# Antibody Fv substitutions against the SMARCA2 bromodomain

The target is the bromodomain of human SWI/SNF-related matrix-associated actin-dependent regulator of chromatin subfamily A member 2 (SMARCA2).

Target sequence: PNPPKLTKQMNAIIDTVINYKDRCNVEKVPSNSQLEIEGNSSGRQLSEVFIQLPSRKELPEYYELIRKPVDFKKIKERIRNHKYRSLGDLEKDVMLLCHNAQTFNLEGSQIYEDSIVLQSVFKSARQKI

Starting Fv, numbered sequentially along each chain: VH: QVQLQESGPGLVKPSETLSLTCTVSGFSISDSSLHWVRQAPGKGLEWLGVILPGGKKYYNTPFTSRLTISVDTSKNQFSLKLSSVTAADTAVYYCARIQSGGLGHWGQGTLVTVSS VL: EIVLTQSPDFQSVTPKEKVTITCRASQSVFFLLHWYQQKPDQSPKLLIKHATELLSGIPSRFSGSGSGTDFTLTINSLEAEDAATYYCQQRLYSSWTFGQGTKLEIK

Predicted structure:
Amino acid sequence: PNPPKLTKQMNAIIDTVINYKDRCNVEKVPSNSQLEIEGNSSGRQLSEVFIQLPSRKELPEYYELIRKPVDFKKIKERIRNHKYRSLGDLEKDVMLLCHNAQTFNLEGSQIYEDSIVLQSVFKSARQKI
Amino acid sequence: QVQLQESGPGLVKPSETLSLTCTVSGFSISDSSLHWVRQAPGKGLEWLGVILPGGKKYYNTPFTSRLTISVDTSKNQFSLKLSSVTAADTAVYYCARIQSGGLGHWGQGTLVTVSS
Amino acid sequence: EIVLTQSPDFQSVTPKEKVTITCRASQSVFFLLHWYQQKPDQSPKLLIKHATELLSGIPSRFSGSGSGTDFTLTINSLEAEDAATYYCQQRLYSSWTFGQGTKLEIK
């Protein structure tokens, strides 16, 4: 088992990444719209599409291209089960998650760009520890 | 070989619509994030907006009511329309393509002058 | 809107000297900051991506550093061909902004 401090650090970093929200100006309209949260939209959680990958049945071509699939659900499981021996080990899986998204999706697509932002958020959160 | 080329009228009258086309080669326009940037004479760069693969668009806030970016995939072109122009819209207009998170491919730019 | 403020606006420099240009963001952009070079009558050219990553073909005398709100572009041993205007640009979301530019001239 890892030291409790290390596990706490890993969870703090990963929660920062998972909870990060995009507050882009395009999603904020001057007048009220059909959004559930009017004018006070909390923004878009970038990690949402990465929490749990589609199944092999839902998107078989993904698994033909991506050799080592990983999502945030799996990463959190690995933290809980002490599979990471260091923050560097955690980082490798987060970067793999983002690299997989960059491999499968077109450059400039929303998912591709979100993965770039999540990489930077991770690096910053780790640097502050 | 990625290339982008802006084209359109060099002179536009105030209150009218500025309309530009960017013709691209070396890539499929539907496969890239495509941006418009302008630069008023002697001034800095100003980002106008982007169209993503899949068609989603984002515009810089001051332009949301006047700016339209569109794509014609059959011609490998994307376009800019800016309505209700004034002298403040006089600038060199660039189209650009994303490369590794930044604007790595640029057209040569085209000057548009807004004058009576 | 995320405002990027560059310093200095203008600098007259001597070849072979070290030049430092700063960019300050009004809020954290993490490492999502790029540097561009624009020579007179030319399109901008991307030099450095994500604060520190030199693009292929860019001379090694260029380097970038920083994260969060404070960023630096360094030209180590300036060449005459480096006379240009330099812009920082943040790409945190789909709402990009440029700094106002820093013009370098050679003495």

Every structure and outcome here is a computed prediction, and none is a laboratory measurement.

## CDR-H1, CDR-H2 and CDR-L3

Mutant 1 combines VH K56→R with VL R91→K, S94→F and S95→Q. Its predicted affinity for the target is roughly maintained. VH R56 gains a salt bridge to target E27 and a hydrogen bond to target Q110, but still sits near the positive target R44. VL K91 keeps the salt bridge to target E113, VL F94 lies against target Q110 and E113, and VL Q95 meets target C24. The added contacts bring no clear benefit, so the start remains the running best.

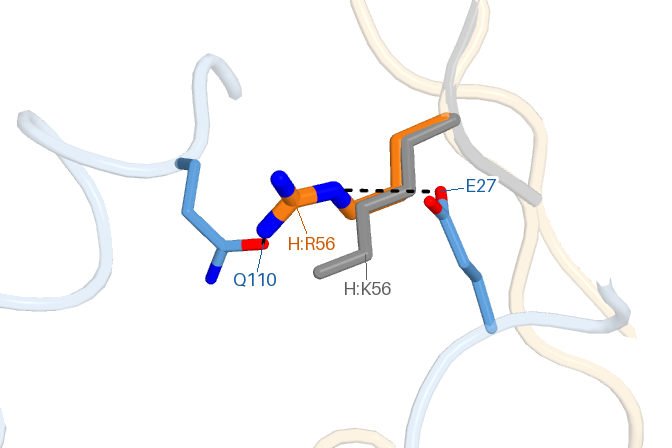
VH K56→R with target E27 and Q110, showing the old side chain in gray, the new one in orange and target residues in blue. Here and below, any dashes link polar atoms that lie close in one sampled model; only those that persist from model to model count as bonds in the text.

Mutant 2 carries VH D31→R, P53→I and Q99→K with VL S94→T. By the model's reckoning, it is a far stronger binder than the running best. VH I53 covers target L106, G108 and S109 as proline did, and adds a backbone-to-backbone hydrogen bond with that glycine. Proline lacks an amide hydrogen and constrains the loop, so replacing it may allow this pairing, though no substitution is isolated. VH R31 still rests on target L106, VH K99 and VL T94 only graze the surface, and VH I98 loses contact with target G108. All four substitutions carry forward.

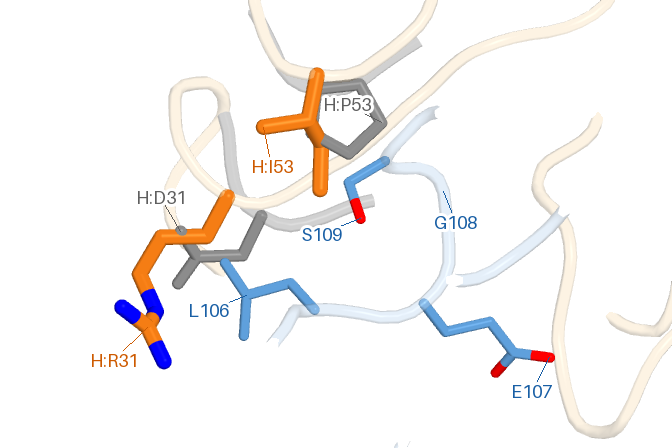
VH P53→I and D31→R with target L106, E107, G108 and S109.

Mutant 3 pairs VH R31→M with VL R91→N. What the pair does to predicted binding is weaken it greatly, and it is dropped. The Fv can no longer be placed reliably, so its new contacts are unknown. In the running best, VL R91 forms a salt bridge with target E113 and leans on target I116. A short, neutral asparagine cannot supply that charge, a plausible cause, although the change at VH 31 may also matter.

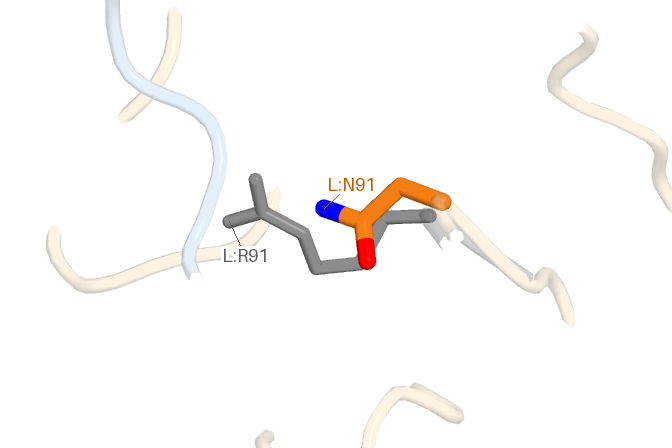
VL R91→N, with the previous binder overlaid on the new pose and no target residue near enough to draw.

## The VL loops and the target helix

Mutant 4 carries VH R31→W with VL L32→S and L92→I. Set against the running best, it is predicted to be a much weaker binder and is not kept. No dependable binding geometry emerges. VL L32 had covered target V117 and S120, whereas VL L92 only brushed target Y20 and V117. Serine may leave the valine without a nonpolar partner, or tryptophan may fit poorly beside target L106.

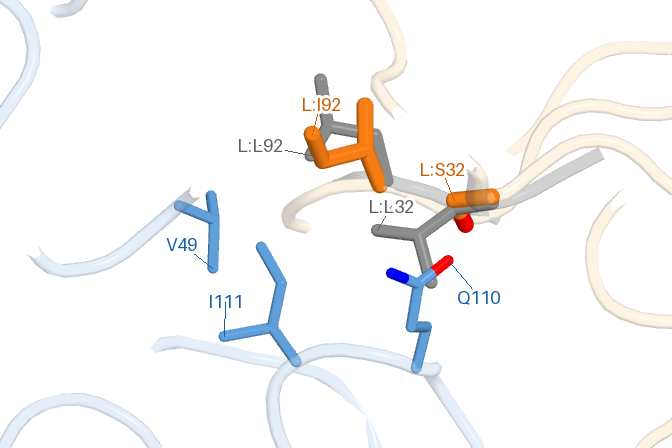
VL L32→S and L92→I with target V49, Q110 and I111, the previous binder overlaid on the new pose.

Mutant 5 makes VL L32→H and Y93→T. Its modelled engagement with the target fades sharply, and the running best stands. The substitutions remove the leucine facing target V117 and the aromatic ring lying on target D22 and C24. Either loss could be responsible, and the predicted complex is too uncertain to separate them.

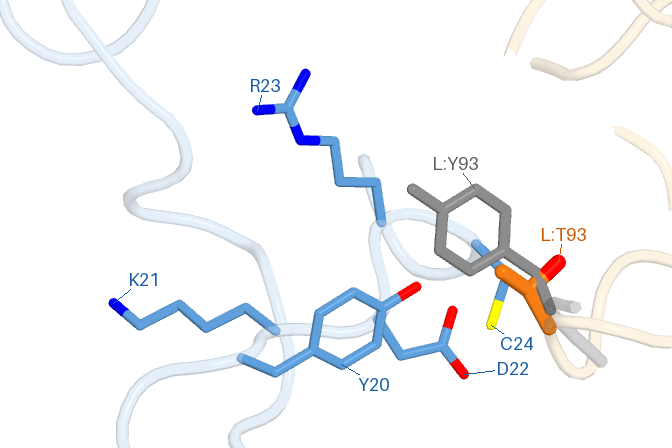
VL Y93→T with target Y20, K21, D22, R23 and C24.

Mutant 6 joins VH K56→S to VL L32→Y. For this variant, predicted binding deteriorates severely, and neither substitution is kept. Serine removes a positive charge near target R44, which ought to ease repulsion, yet the Fv finds no convincing placement. Suspicion therefore falls on VL 32, where tyrosine may be too bulky for the space leucine fills against the helix.

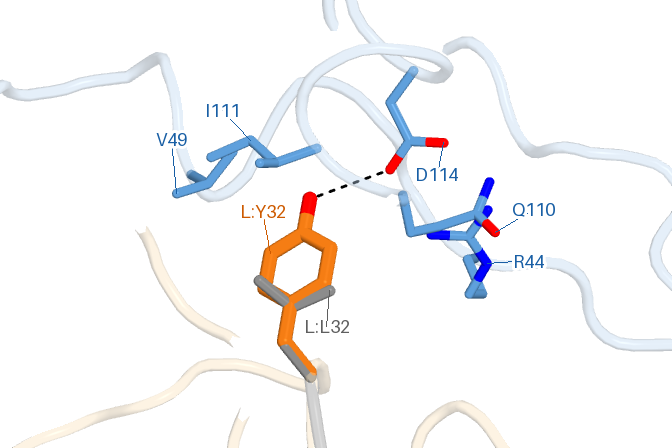
VL L32→Y with target R44, V49, Q110, I111 and D114, the previous binder overlaid on the new pose.

Mutant 7 combines VH R31→F and I53→Y with VL F30→L and R91→F. Its predicted affinity decreases steeply, and it is set aside. The changes reach both the target's L106–S109 loop and its helix, and leave the docking uncertain. Phenylalanine at VL 91 cannot form the salt bridge to target E113, echoing mutant 3, but the blame cannot be divided among four substitutions.

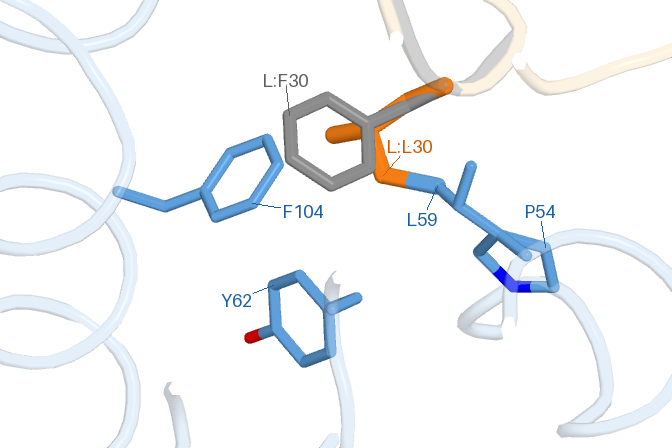
VL F30→L with target P54, L59, Y62 and F104, the previous binder overlaid on the new pose.

Mutant 8 carries VH G54→E with VL F30→L and Y93→S. The model rates it a slightly stronger binder than the running best. Where glycine made no lasting contact, VH E54 lies against target S109 and Q110 and hydrogen-bonds to the latter's backbone. VL L30 keeps target S120, V121 and S124 but gives up target Y20, while VL S93 loses the tyrosine's packing and only skims target D22. The VH gain may outweigh these losses, and VL F30→L alone now seems unlikely to explain mutant 7. All three carry forward.

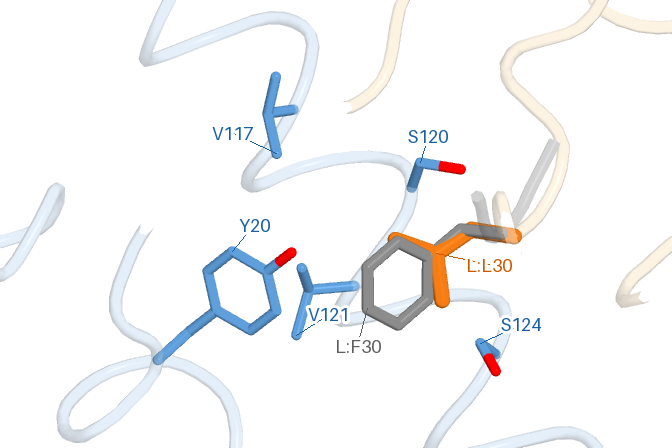
VL F30→L with target Y20, V117, S120, V121 and S124.

## The VH loops around target E107 and G108

Mutant 9 makes VH S33→A and S100→R. Their computed effect is to leave binding about as it is, so the running best is unchanged. VH A33 sits on target G108 as serine did, and VH R100 retains the backbone hydrogen bond to target E107, which suggests that neither serine hydroxyl is essential. New contacts from VH Y58 to target V26 and from VH T61 to target E27 bring no evident advantage.

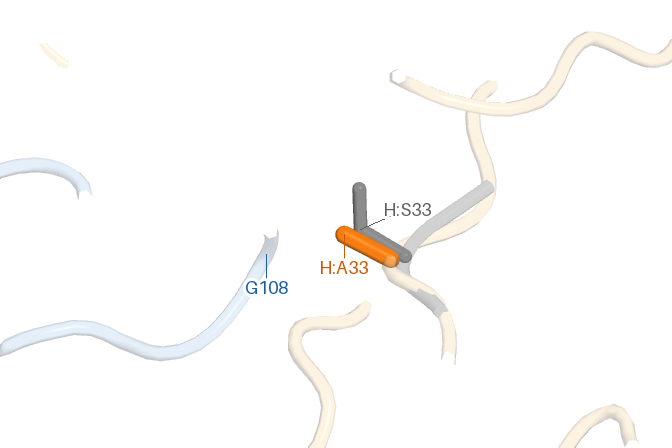
VH S33→A with target G108.

Mutant 10 combines VH R31→F and I53→G with VL L30→N and L32→I. Compared with the running best, it is expected to bind far more weakly and is discarded. Its contacts cannot be read with confidence. Glycine removes the side chain covering the target's L106–S109 loop, asparagine puts a polar group where leucine met target V121, and isoleucine changes the branching beside target V117. Any of these, or the aromatic ring at VH 31, could contribute.

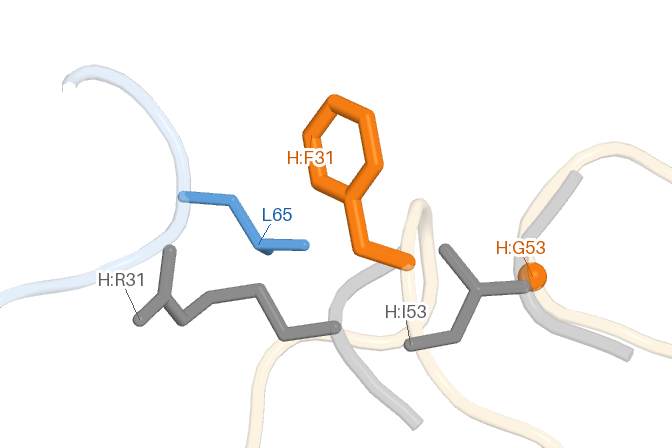
VH I53→G and R31→F with target L65, the previous binder overlaid on the new pose.

Mutant 11 carries VH Y58→N, S100→N and G101→Q with VL S95→Y. Its modelled engagement remains about steady, and it is not adopted. VH N58 loses the hydrogen bond to target Q110, while VH Q101 reaches target I116 and VL Y95 settles on target C24 and N25, hydrogen-bonding to the latter. Gains and losses may cancel. VH 100 and 101 both keep their backbone hydrogen bonds to target E107 despite the new side chains.

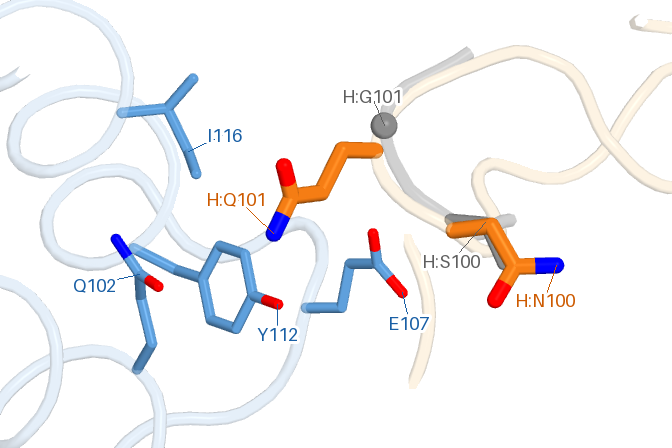
VH G101→Q and S100→N with target Q102, E107, Y112 and I116.

Mutant 12 pairs VH I98→Y with VL T94→K. Here predicted binding deteriorates greatly, and the running best stays. VH Y98 adds contact with target G108 and a hydrogen bond to target E113. VL K94 forms a salt bridge with target D114 but approaches the like-charged target R44. Meanwhile VH I53 loses its backbone bond to target G108 and its contact with target S109. The larger tyrosine may disturb that loop's fit, or the lysine may pay for repulsion.

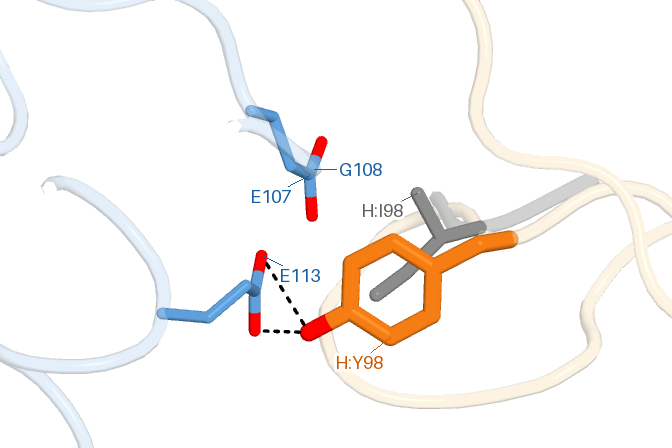
VH I98→Y with target E107, G108 and E113.

Mutant 13 makes VH I29→V and G101→S. Its predicted affinity increases slightly, and it becomes the running best. VH 29 has no persistent target contact before or after, and VH S101 makes the same backbone hydrogen bond to target E107 as glycine. The contacts do not explain the gain.

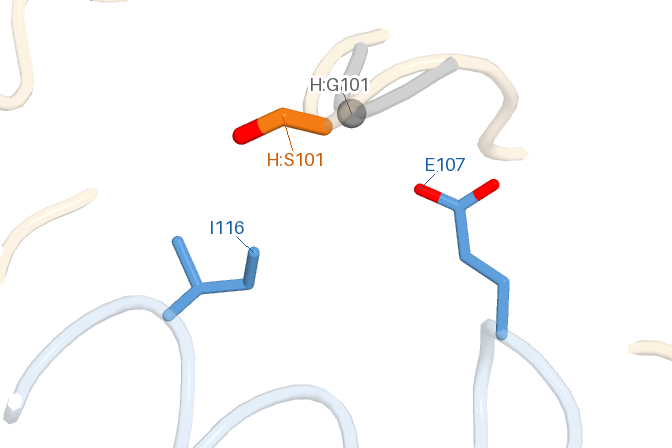
VH G101→S with target E107 and I116.

## CDR-H3 and CDR-L1

Mutant 14 pairs VH K99→H with VL F31→L. By the model's reckoning, it is about as good a binder as the running best, which is retained. VH H99, like lysine, hardly reaches target E107. VL L31 keeps the backbone hydrogen bond to target S120 and contact with target K123, but loses target S124. Hydrogen bonds appear from VL Q27 to target R23 and N25 and from VL S93 to target D22, perhaps offsetting that loss and a broken bond between VL S67 and target Q127.

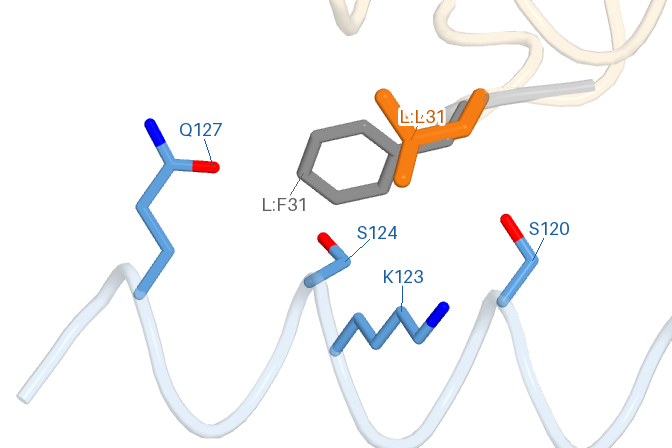
VL F31→L with target S120, K123, S124 and Q127.

Mutant 15 combines VH S100→D with VL F31→D. What they do to predicted binding is leave it essentially as is, and neither carries forward. VH D100 preserves the backbone bond to target E107 despite their like charges. VL D31 hydrogen-bonds to target S120 and trades aromatic packing for a salt bridge with target K123, possibly an even exchange. Elsewhere, VH K56 gains a hydrogen bond to target Q110, and VL S67 loses its bond to target Q127.

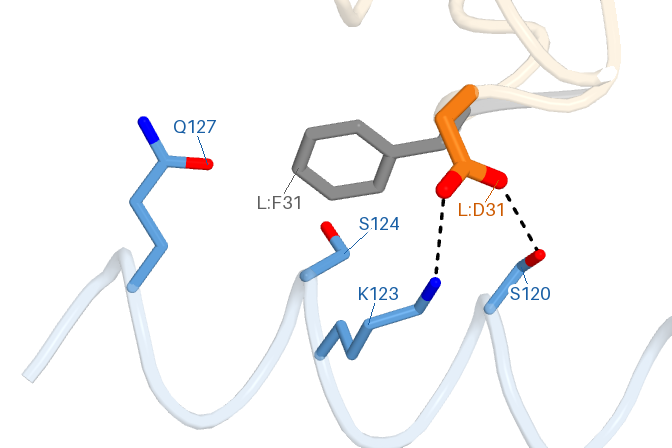
VL F31→D with target S120, K123, S124 and Q127.

## The whole interface

The overall best is mutant 13, with a confidently modelled interface and far better predicted binding than the start. It carries VH I29→V, D31→R, P53→I, G54→E, Q99→K and G101→S, plus VL F30→L, Y93→S and S94→T.

Final Fv: VH: QVQLQESGPGLVKPSETLSLTCTVSGFSVSRSSLHWVRQAPGKGLEWLGVILIEGKKYYNTPFTSRLTISVDTSKNQFSLKLSSVTAADTAVYYCARIKSSGLGHWGQGTLVTVSS VL: EIVLTQSPDFQSVTPKEKVTITCRASQSVLFLLHWYQQKPDQSPKLLIKHATELLSGIPSRFSGSGSGTDFTLTINSLEAEDAATYYCQQRLSTSWTFGQGTKLEIK

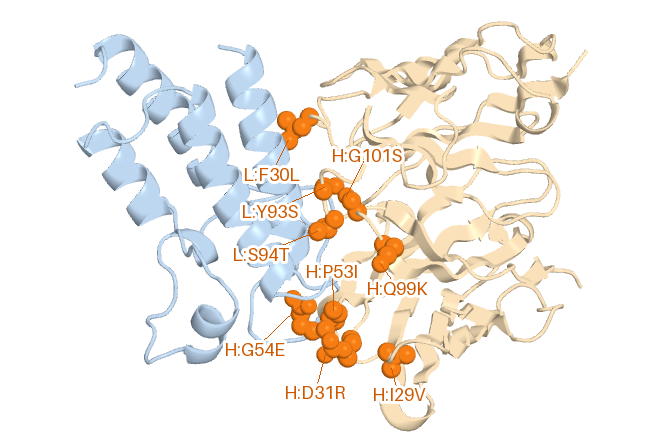
The whole final complex, with the target in pale blue, the binder in pale orange and side chains that differ from the start as orange spheres.

On the target's L106–Q110 stretch, the predictions favor close packing with backbone hydrogen bonds: arginine at VH 31, isoleucine at VH 53 and 98, and glutamate at VH 54. VH 100 and 101 hold target E107 through backbone bonds and accept varied side chains. Along the helix, they favor leucine at VL 32, leucine or phenylalanine at VL 30, and a positive residue at VL 91 facing target E113. VL 31 tolerates aromatic, aliphatic or acidic side chains.

The predictions disfavor combinations that replace VL L32, remove the charge at VL 91, put a large hydrophobic residue at VH 31 or glycine or tyrosine at VH 53, or pair VH Y98 with VL K94. None of these was tested alone, so each warning is an inference. Extra contacts around target C24–E27 repeatedly bring little predicted benefit, and preserving the fit to the central loop and helix appears to matter more.